The starting design was a 68-residue helical minibinder that rested its second and third helices against a C-type lectin domain-containing protein from Cryptodira, a group of turtles. All structures and binding effects here are model predictions, not experimental results.

Target sequence: LVSFFFSVMAFKTQQSCPPPRPDSCADGWIGYKGKCYYFTEAEGNWTYSRSRCSALGASLAGIDTKQDLDFMLRYKGTTDPWIGLQRGTDREWKWVNGTKFNLLFEVRGDADCAYLKETAVSASRCYIMRSWICNKPYASSTEGRFTQTH

Starting binder sequence: LIRLIQYVLRNYPNIEPDDRELMEELFEHYQRDLRDFQANPGQSPEDIELLAEMARNLQRMARRILAQ

Computed backbone of the complex, before any changes:
């Protein structure tokens, strides 16, 4: 009796959380090829920018393809925003998720944090204040849906 | 610029903590790099642009705080 009521009540509460639309981004985010992008007007250093993206459930922008890079270079306009590529004392570029940079593009300059400059990726001192770009995948079905566990 | 930033940090104790930390960190780097540039005036154009970029950052931050 109690188990049956809990199961029915669980289905009813599932209906109060409508599923997210596929291939959509929240207001203020720009959708492109399966990812949502947020181009900030605020400025911060690289570490601050990383933290702000994480607070939004996103990452400081990763770039998987040349098409993604070209899109970001076009949409940034006249700003020079941070992206999620950094190197430490080993001088190896790594994305914020920890994966090694696969040399998809050249990073110009001798510093340790990457940003988008005009038509290329450049390096700058990590304490410089810049706008930044966050990205995240399109919303998945699990974020706005409840699955049956039985 | 240095005197402006010192004035802002001294006279505006209610700056948001994140903004104060960003300004203080950048200001420390600016002062150090400016001192190094003055000791070695033959530095590259990249070093000059770095100083100019930090100065513009600090000026924008200070103006935003003074406008509050």
């Amino acid at each position: 009796l109690v188990s049956f009521f809990f199961s029915v009540m669980a289905f009813k509460t599932q209906q109060s959380c409508p599923p997210p639309r596929p291939d959509s981004c929240a207001d203020g985010w720009i959708g492109y090829k399966g990812k949502c992008y947020y181009f900030t007007e605020a400025e911060g250093n690289w570490t601050y920018s990383r933290s702000r993206c994480s607070a939004l459930g996103a990452s400081l922008a990763g770039i998987d393809t040349k098409q993604d890079l070209d899109f970001m270079l076009r949409y940034k306009g006249t700003t020079d925003p941070w992206i999620g590529l950094q190197r430490g004392t080993d001088r190896e570029w790594k994305w914020v998720n920890g994966t090694k940079f696969n040399l998809l593009f050249e990073v110009r300059g001798d510093a340790d944090c990457a940003y988008l400059k005009e038509t290329a990726v450049s390096a700058s001192r990590c304490y410089i204040m810049r706008s930044w770009i966050c990205n995240k995948p399109y919303a998945s079905s699990t974020e706005g849906r409840f699955t049956q566990t039985h | 610029l240095i005197r402006l930033i010192q004035y802002v940090l001294r006279n505006y104790p209610n700056i948001e903590p994140d903004d104060r930390e960003l300004m203080e960190e950048l200001f420390e780097h600016y002062q150090r790099d400016l001192r190094d540039f003055q000791a070695n005036p033959g530095q590259s154009p990249e070093d000059i642009e770095l100083l100019a970029e930090m100065a513009r950052n600090l000026q924008r931050m200070a103006r935003r705080i003074l406008a509050q």

On helix 2, the binder's D18 and L22 lay against the target's Y48, while L26, H29 and D33 gathered around the target's Y127. Helix 3 followed the target's loop from R125 to R130, and its E53 and R60 formed salt bridges with the target's R130 and E43.

The first variant was H29F, at a helix 2 histidine that rested on the target's Y127. Predicted affinity was lower. Phenylalanine still touched Y127, so the histidine's smaller size or polarity may have suited that spot better.

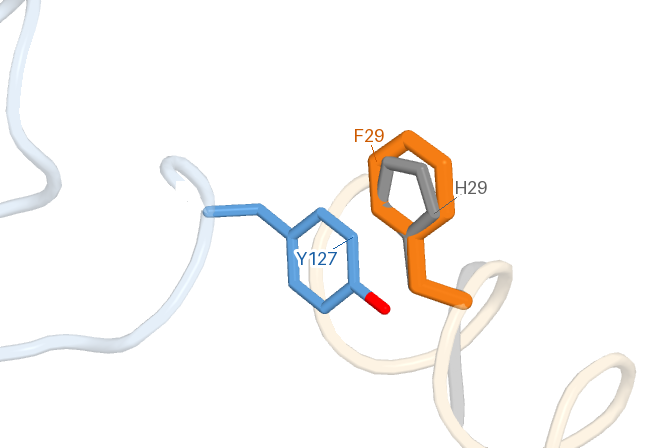
H29F beside the target's Y127, with the old side chain in gray, the new one in orange and target residues in blue. These views use one predicted model apiece and draw its polar contacts as dashes; some don't hold up in repeat predictions, and the text doesn't count them.

Next came L22V with E53T. L22 had touched the target's N45, Y48 and M129, while E53 lay on I128 and paired with R130. The modelled interaction got much weaker, and no reliable pose emerged. Shortening both side chains could have cost packing and a salt bridge, but their effects could not be separated.

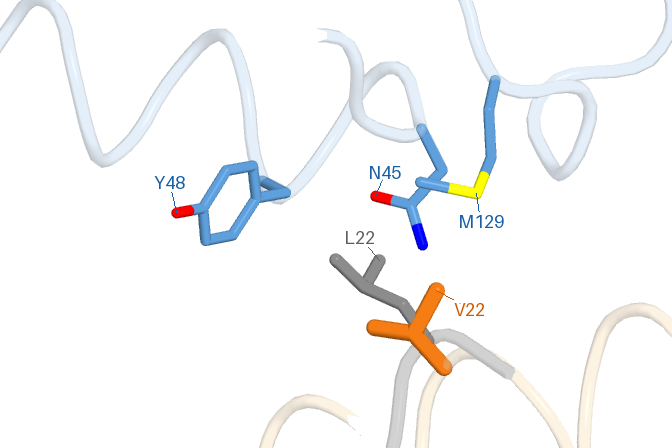
L22V with the target's N45, Y48 and M129.

L50N replaced a helix 3 leucine that sat against the target's R125 and I128. This variant ranked higher and became the current lead. The asparagine only grazed those residues, but the binder's D47 now paired with R125, and its E46 came near the like-charged D110. Removing the leucine may have let R125 reach an acidic partner.

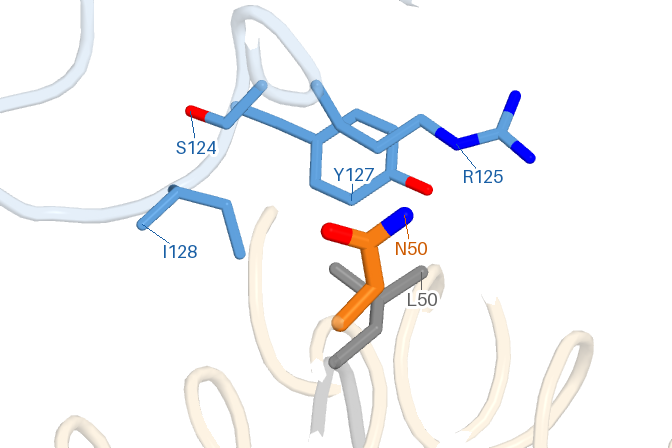
L50N with the target's S124, R125, Y127 and I128.

H29W put a larger ring where the histidine met the target's Y127. It was predicted to bind more weakly. As with phenylalanine, the contact survived, suggesting that simply having an aromatic ring there was not enough.

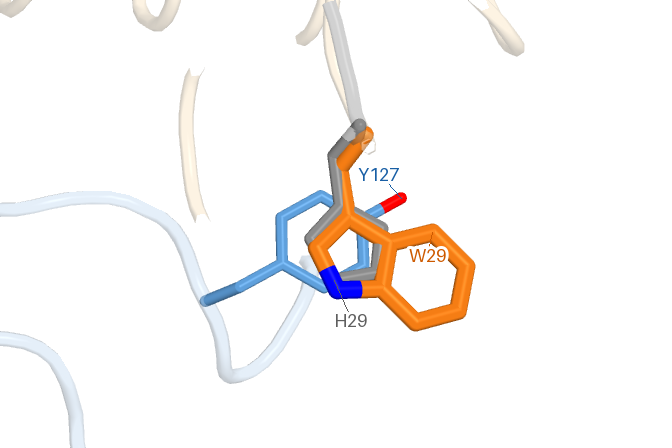
H29W beside the target's Y127.

E46Y replaced the helix 3 glutamate lying near the target's acidic D110. Predicted affinity was about the same, and the change was not kept. Tyrosine lay against G109 and D110, while the binder's S44 hydrogen-bonded to D110 and M54 reached I128. These contacts apparently just made up for whatever glutamate had offered.

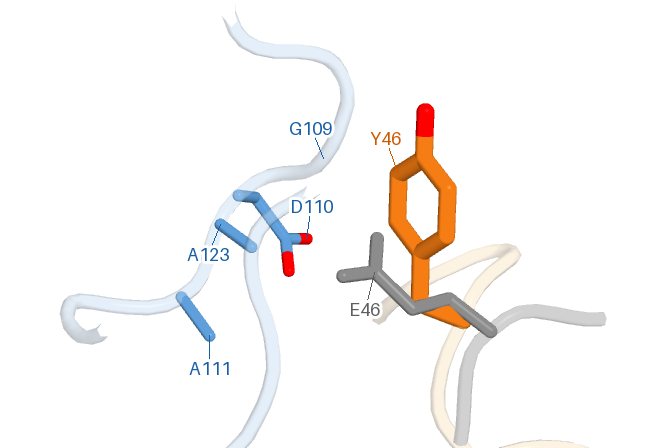
E46Y with the target's G109, D110, A111 and A123.

L22M and F27L were tried together on helix 2. In the current lead, L22 touched the target's G44, Y48 and M129, and F27 had no lasting target contact. The pair was expected to be a stronger binder and was carried forward. Methionine added N45 to its neighbours, while L27 stayed off the target. The binder's L26 reached M129, E25 traded its hydrogen bond with N45 for packing on Y127, and D33 lost its bond to Y127. Flexible methionine plausibly fitted the patch better, though F27L may have contributed indirectly.

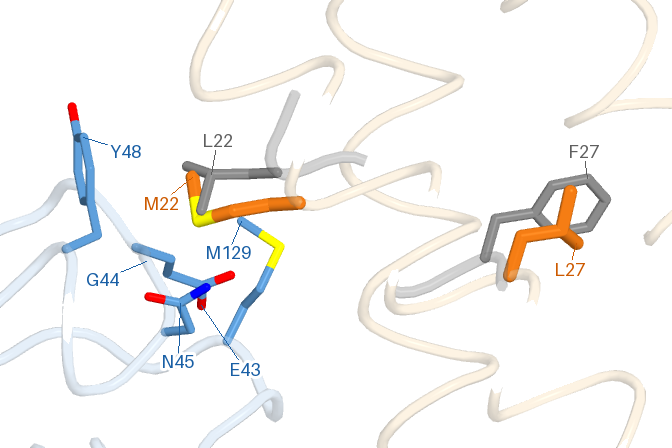
L22M and F27L, shown with the target's E43, G44, N45, Y48 and M129.

E46D shortened a glutamate that by now hydrogen-bonded to the backbone of the target's D110. Predicted affinity fell sharply. Aspartate made no lasting contact, and the binder also lost E25's packing on Y127 and D47's bridge to R125. With the charge unchanged, insufficient reach was the likely problem.

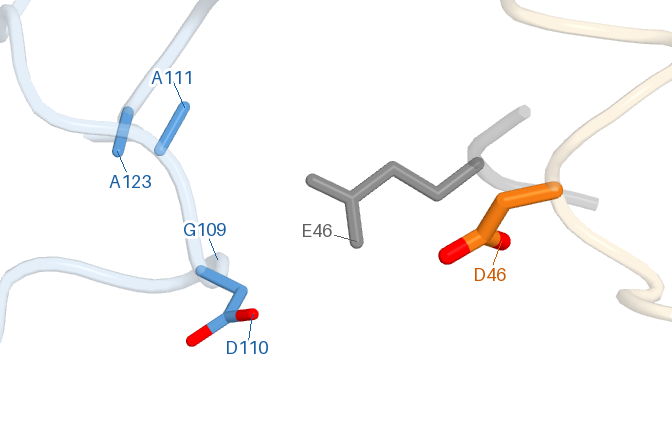
E46D with the target's G109, D110, A111 and A123.

M54F altered a helix 3 methionine resting on the target's Y127. The variant ranked far lower. Phenylalanine touched R125, Y127 and I128, and the binder's L26 also reached I128, but D47's bridge to R125 disappeared. The rigid ring probably crowded the loop, despite making more contact.

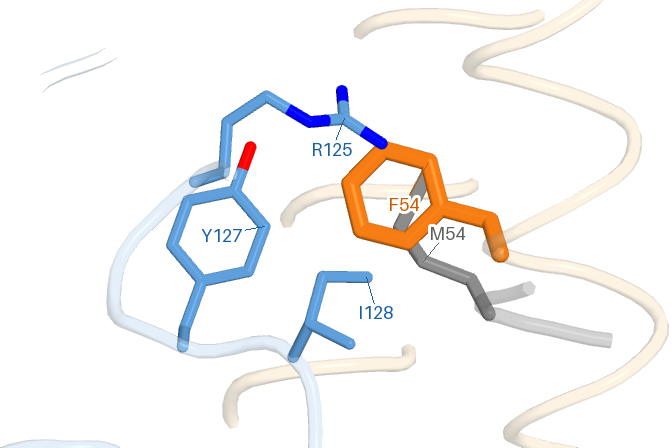
M54F with the target's R125, Y127 and I128.

L26S came with E53D. L26 had covered the target's Y127 and M129, and E53 met I128 and R130. The result was expected to be a much weaker binder. Aspartate kept both partners, but serine only brushed M129, and the binder's D18 and M22 lost contacts around Y48, G44 and N45. New contacts from D33, E46 and N50 did not compensate. Lost hydrophobic packing at 26 seemed the likelier cause, though neither change was tested alone.

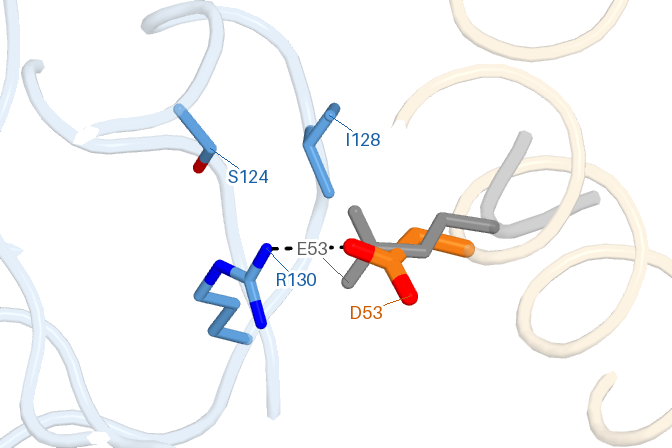
E53D with the target's S124, I128 and R130.

E25L swapped out a helix 2 glutamate lying against the target's Y127. The modelled interaction got far weaker. Leucine still touched Y127, so the contacts did not explain the drop.

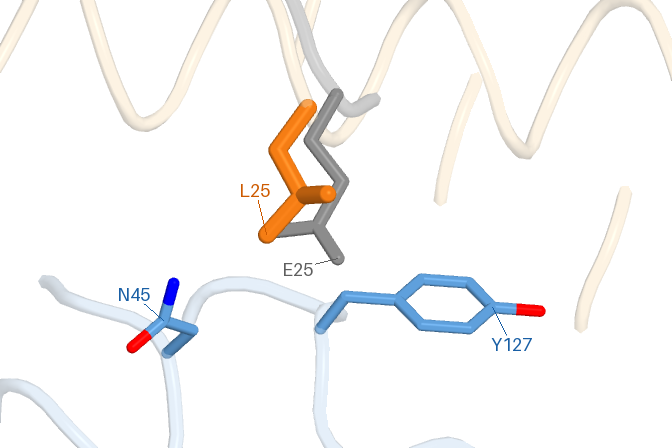
E25L with the target's N45 and Y127.

N57S changed a helix 3 asparagine that both rested on the target's M129 and hydrogen-bonded to its backbone. This variant was predicted to bind more weakly. Serine kept the bond but lost the packing. The binder's M23 and M54 reached M129 and I128 respectively, while D47 lost R125. Asparagine's extra bulk apparently mattered alongside its hydrogen bond.

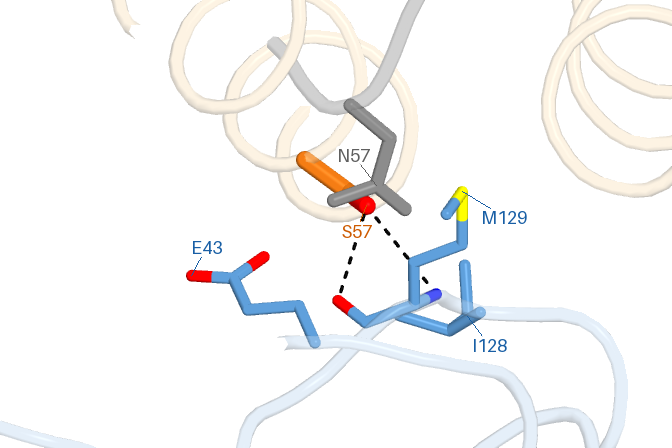
N57S with the target's E43, I128 and M129.

Another variant combined E25L and E46N, at the glutamates touching the target's Y127 and the D110 backbone. It ranked far lower. Leucine stayed on Y127, and asparagine fell out of contact. Since E25L had caused a large drop alone, the cost of E46N was unclear.

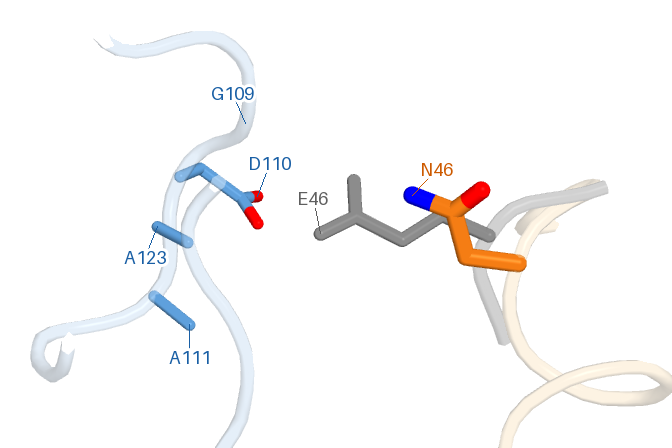
E46N with the target's G109, D110, A111 and A123.

D18Y, E46A and R60Y arrived together, replacing residues that met the target's Y48, D110 backbone and E43, respectively. Predicted affinity was much lower. The new Y18 lay on Y48 and hydrogen-bonded to its backbone and to N45, and Y60 touched M129. However, A46 made no contact, and the bridges to E43 and R125 were gone. Those polar losses may have outweighed the aromatic gains.

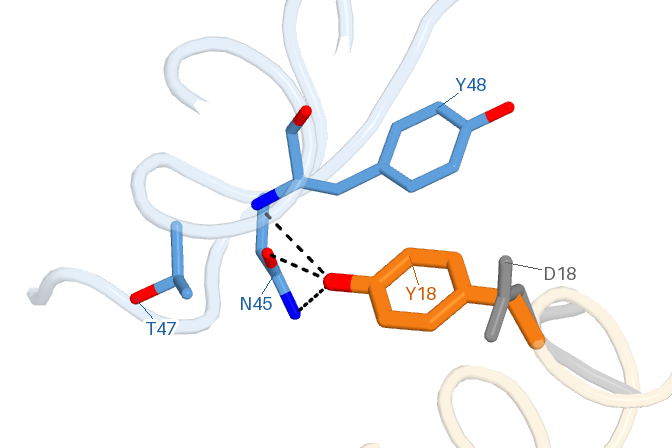
D18Y with the target's N45, T47 and Y48.

M54T, A55R and R60L all fell on helix 3. M54 had rested on the target's Y127, A55 had no stable contact, and R60 paired with E43. This variant was predicted to bind more tightly and became the current lead. Threonine only skimmed Y127 and I128, neither R55 nor L60 engaged the target, and the binder's R56 took over the bridge to E43. Less bulk at 54 may have helped, consistent with the phenylalanine result, but no single change could be credited.

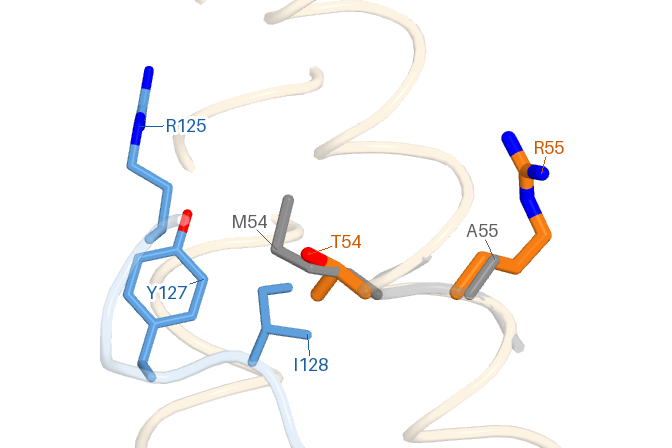
M54T and A55R, shown with the target's R125, Y127 and I128.

E46Q removed the charge from the glutamate bonded to the target's D110 backbone. The modelled interaction got weaker. Glutamine did not hold the contact, and a hydrogen bond that the binder's N50 had been making to Y127 also went. Length alone was evidently insufficient, perhaps because a carboxylate accepts a backbone hydrogen bond more strongly than an amide does.

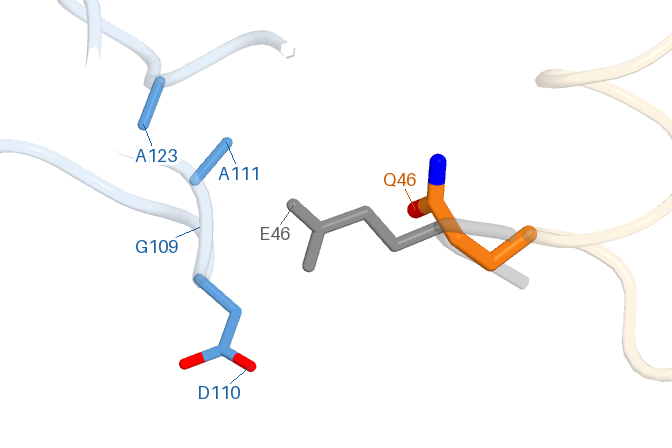
E46Q with the target's G109, D110, A111 and A123.

E49D, N50E and T54V were then combined. In the current lead, E49 paired with the target's K117, N50 lay on R125 and bonded to Y127, and T54 grazed Y127 and I128. The variant ranked lower. E50 touched I128 and, like the binder's D33, paired with R125, while V54 remained marginal. But the bonds to K117, Y127 and the D110 backbone were lost, and the binder's E53 approached the target's acidic D80. The new bridges apparently did not repay those costs.

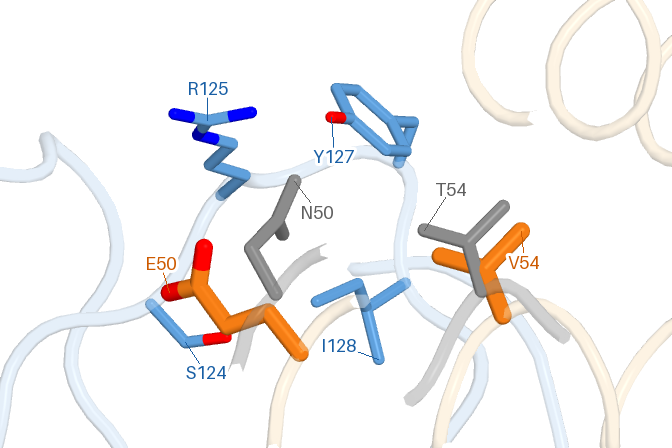
N50E and T54V with the target's S124, R125, Y127 and I128.

H29F returned alongside E46V, changing the residues that met the target's Y127 and D110 backbone. It was expected to be a far weaker binder, and its placement was uncertain. H29F had already been unfavorable, and valine's side chain cannot hydrogen-bond, so both may have contributed.

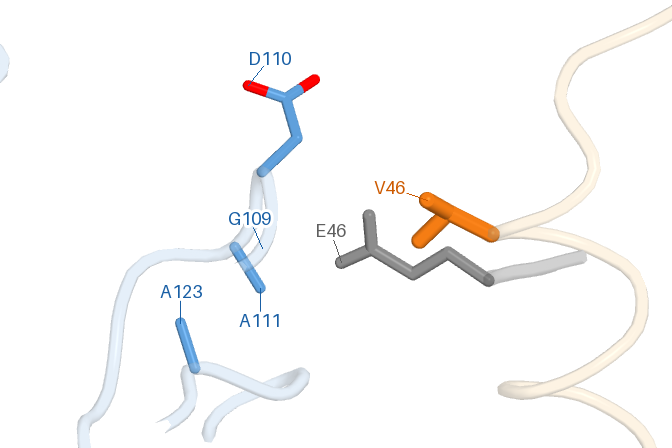
E46V with the target's G109, D110, A111 and A123.

E25K and E49Q replaced the glutamates at the target's Y127 and K117. Predicted affinity dropped steeply. Q49 hydrogen-bonded to Y115 and K117, and the binder's D33 paired with R125, but K25 left the target, and D18 and M22 lost contacts around Y48, G44 and N45. Helix 2 appeared to have loosened, though the neutralized charge at 49 may also have mattered.

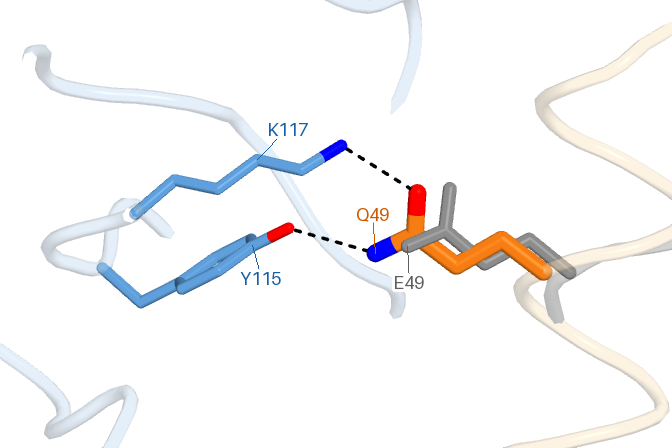
E49Q with the target's Y115 and K117.

E46R, N57L and L60M made up another variant. E46 and N57 had bonded to the target's backbone at D110 and M129, while L60 had no regular contact. It was predicted to bind much more weakly, with no dependable pose. Losing both backbone bonds was a plausible but unconfirmed explanation.

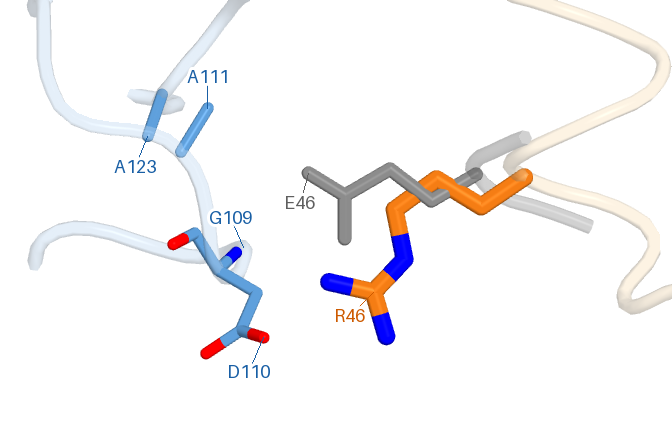
E46R with the target's G109, D110, A111 and A123, with the variant laid onto the earlier design's pose.

The best design overall carried L22M, F27L, L50N, M54T, A55R and R60L. It ranked far higher than the start, and its interface was predicted with confidence.

Final binder sequence: LIRLIQYVLRNYPNIEPDDREMMEELLEHYQRDLRDFQANPGQSPEDIENLAETRRNLQLMARRILAQ

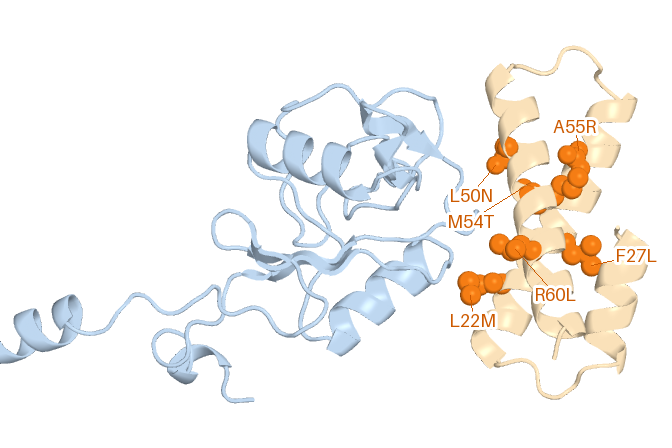
The whole final complex, with the target in pale blue, the binder in pale orange and side chains that differ from the start as orange spheres.

For this target, the predictions favored a binder built around the target's Y127 to M129 stretch. On helix 2, that meant hydrophobic M22 and L26 at M129, with E25 and H29 against Y127. On helix 3, it meant polar N50 at Y127 and N57 at the M129 backbone, with a modest side chain at 54. Around that centre, the binder's D47, E49, E53 and R56 complemented the target's R125, K117, R130 and E43. Position 46 did best when it kept hold of the D110 loop, with glutamate or, in an earlier lead, tyrosine.

The predictions disfavored phenylalanine at 29 or 54, tryptophan at 29, leucine at 25, serine at 57, and aspartate or glutamine at 46. Several lower-ranking variants gained contacts while losing D47's bridge to R125, so added packing was best judged together with what it displaced.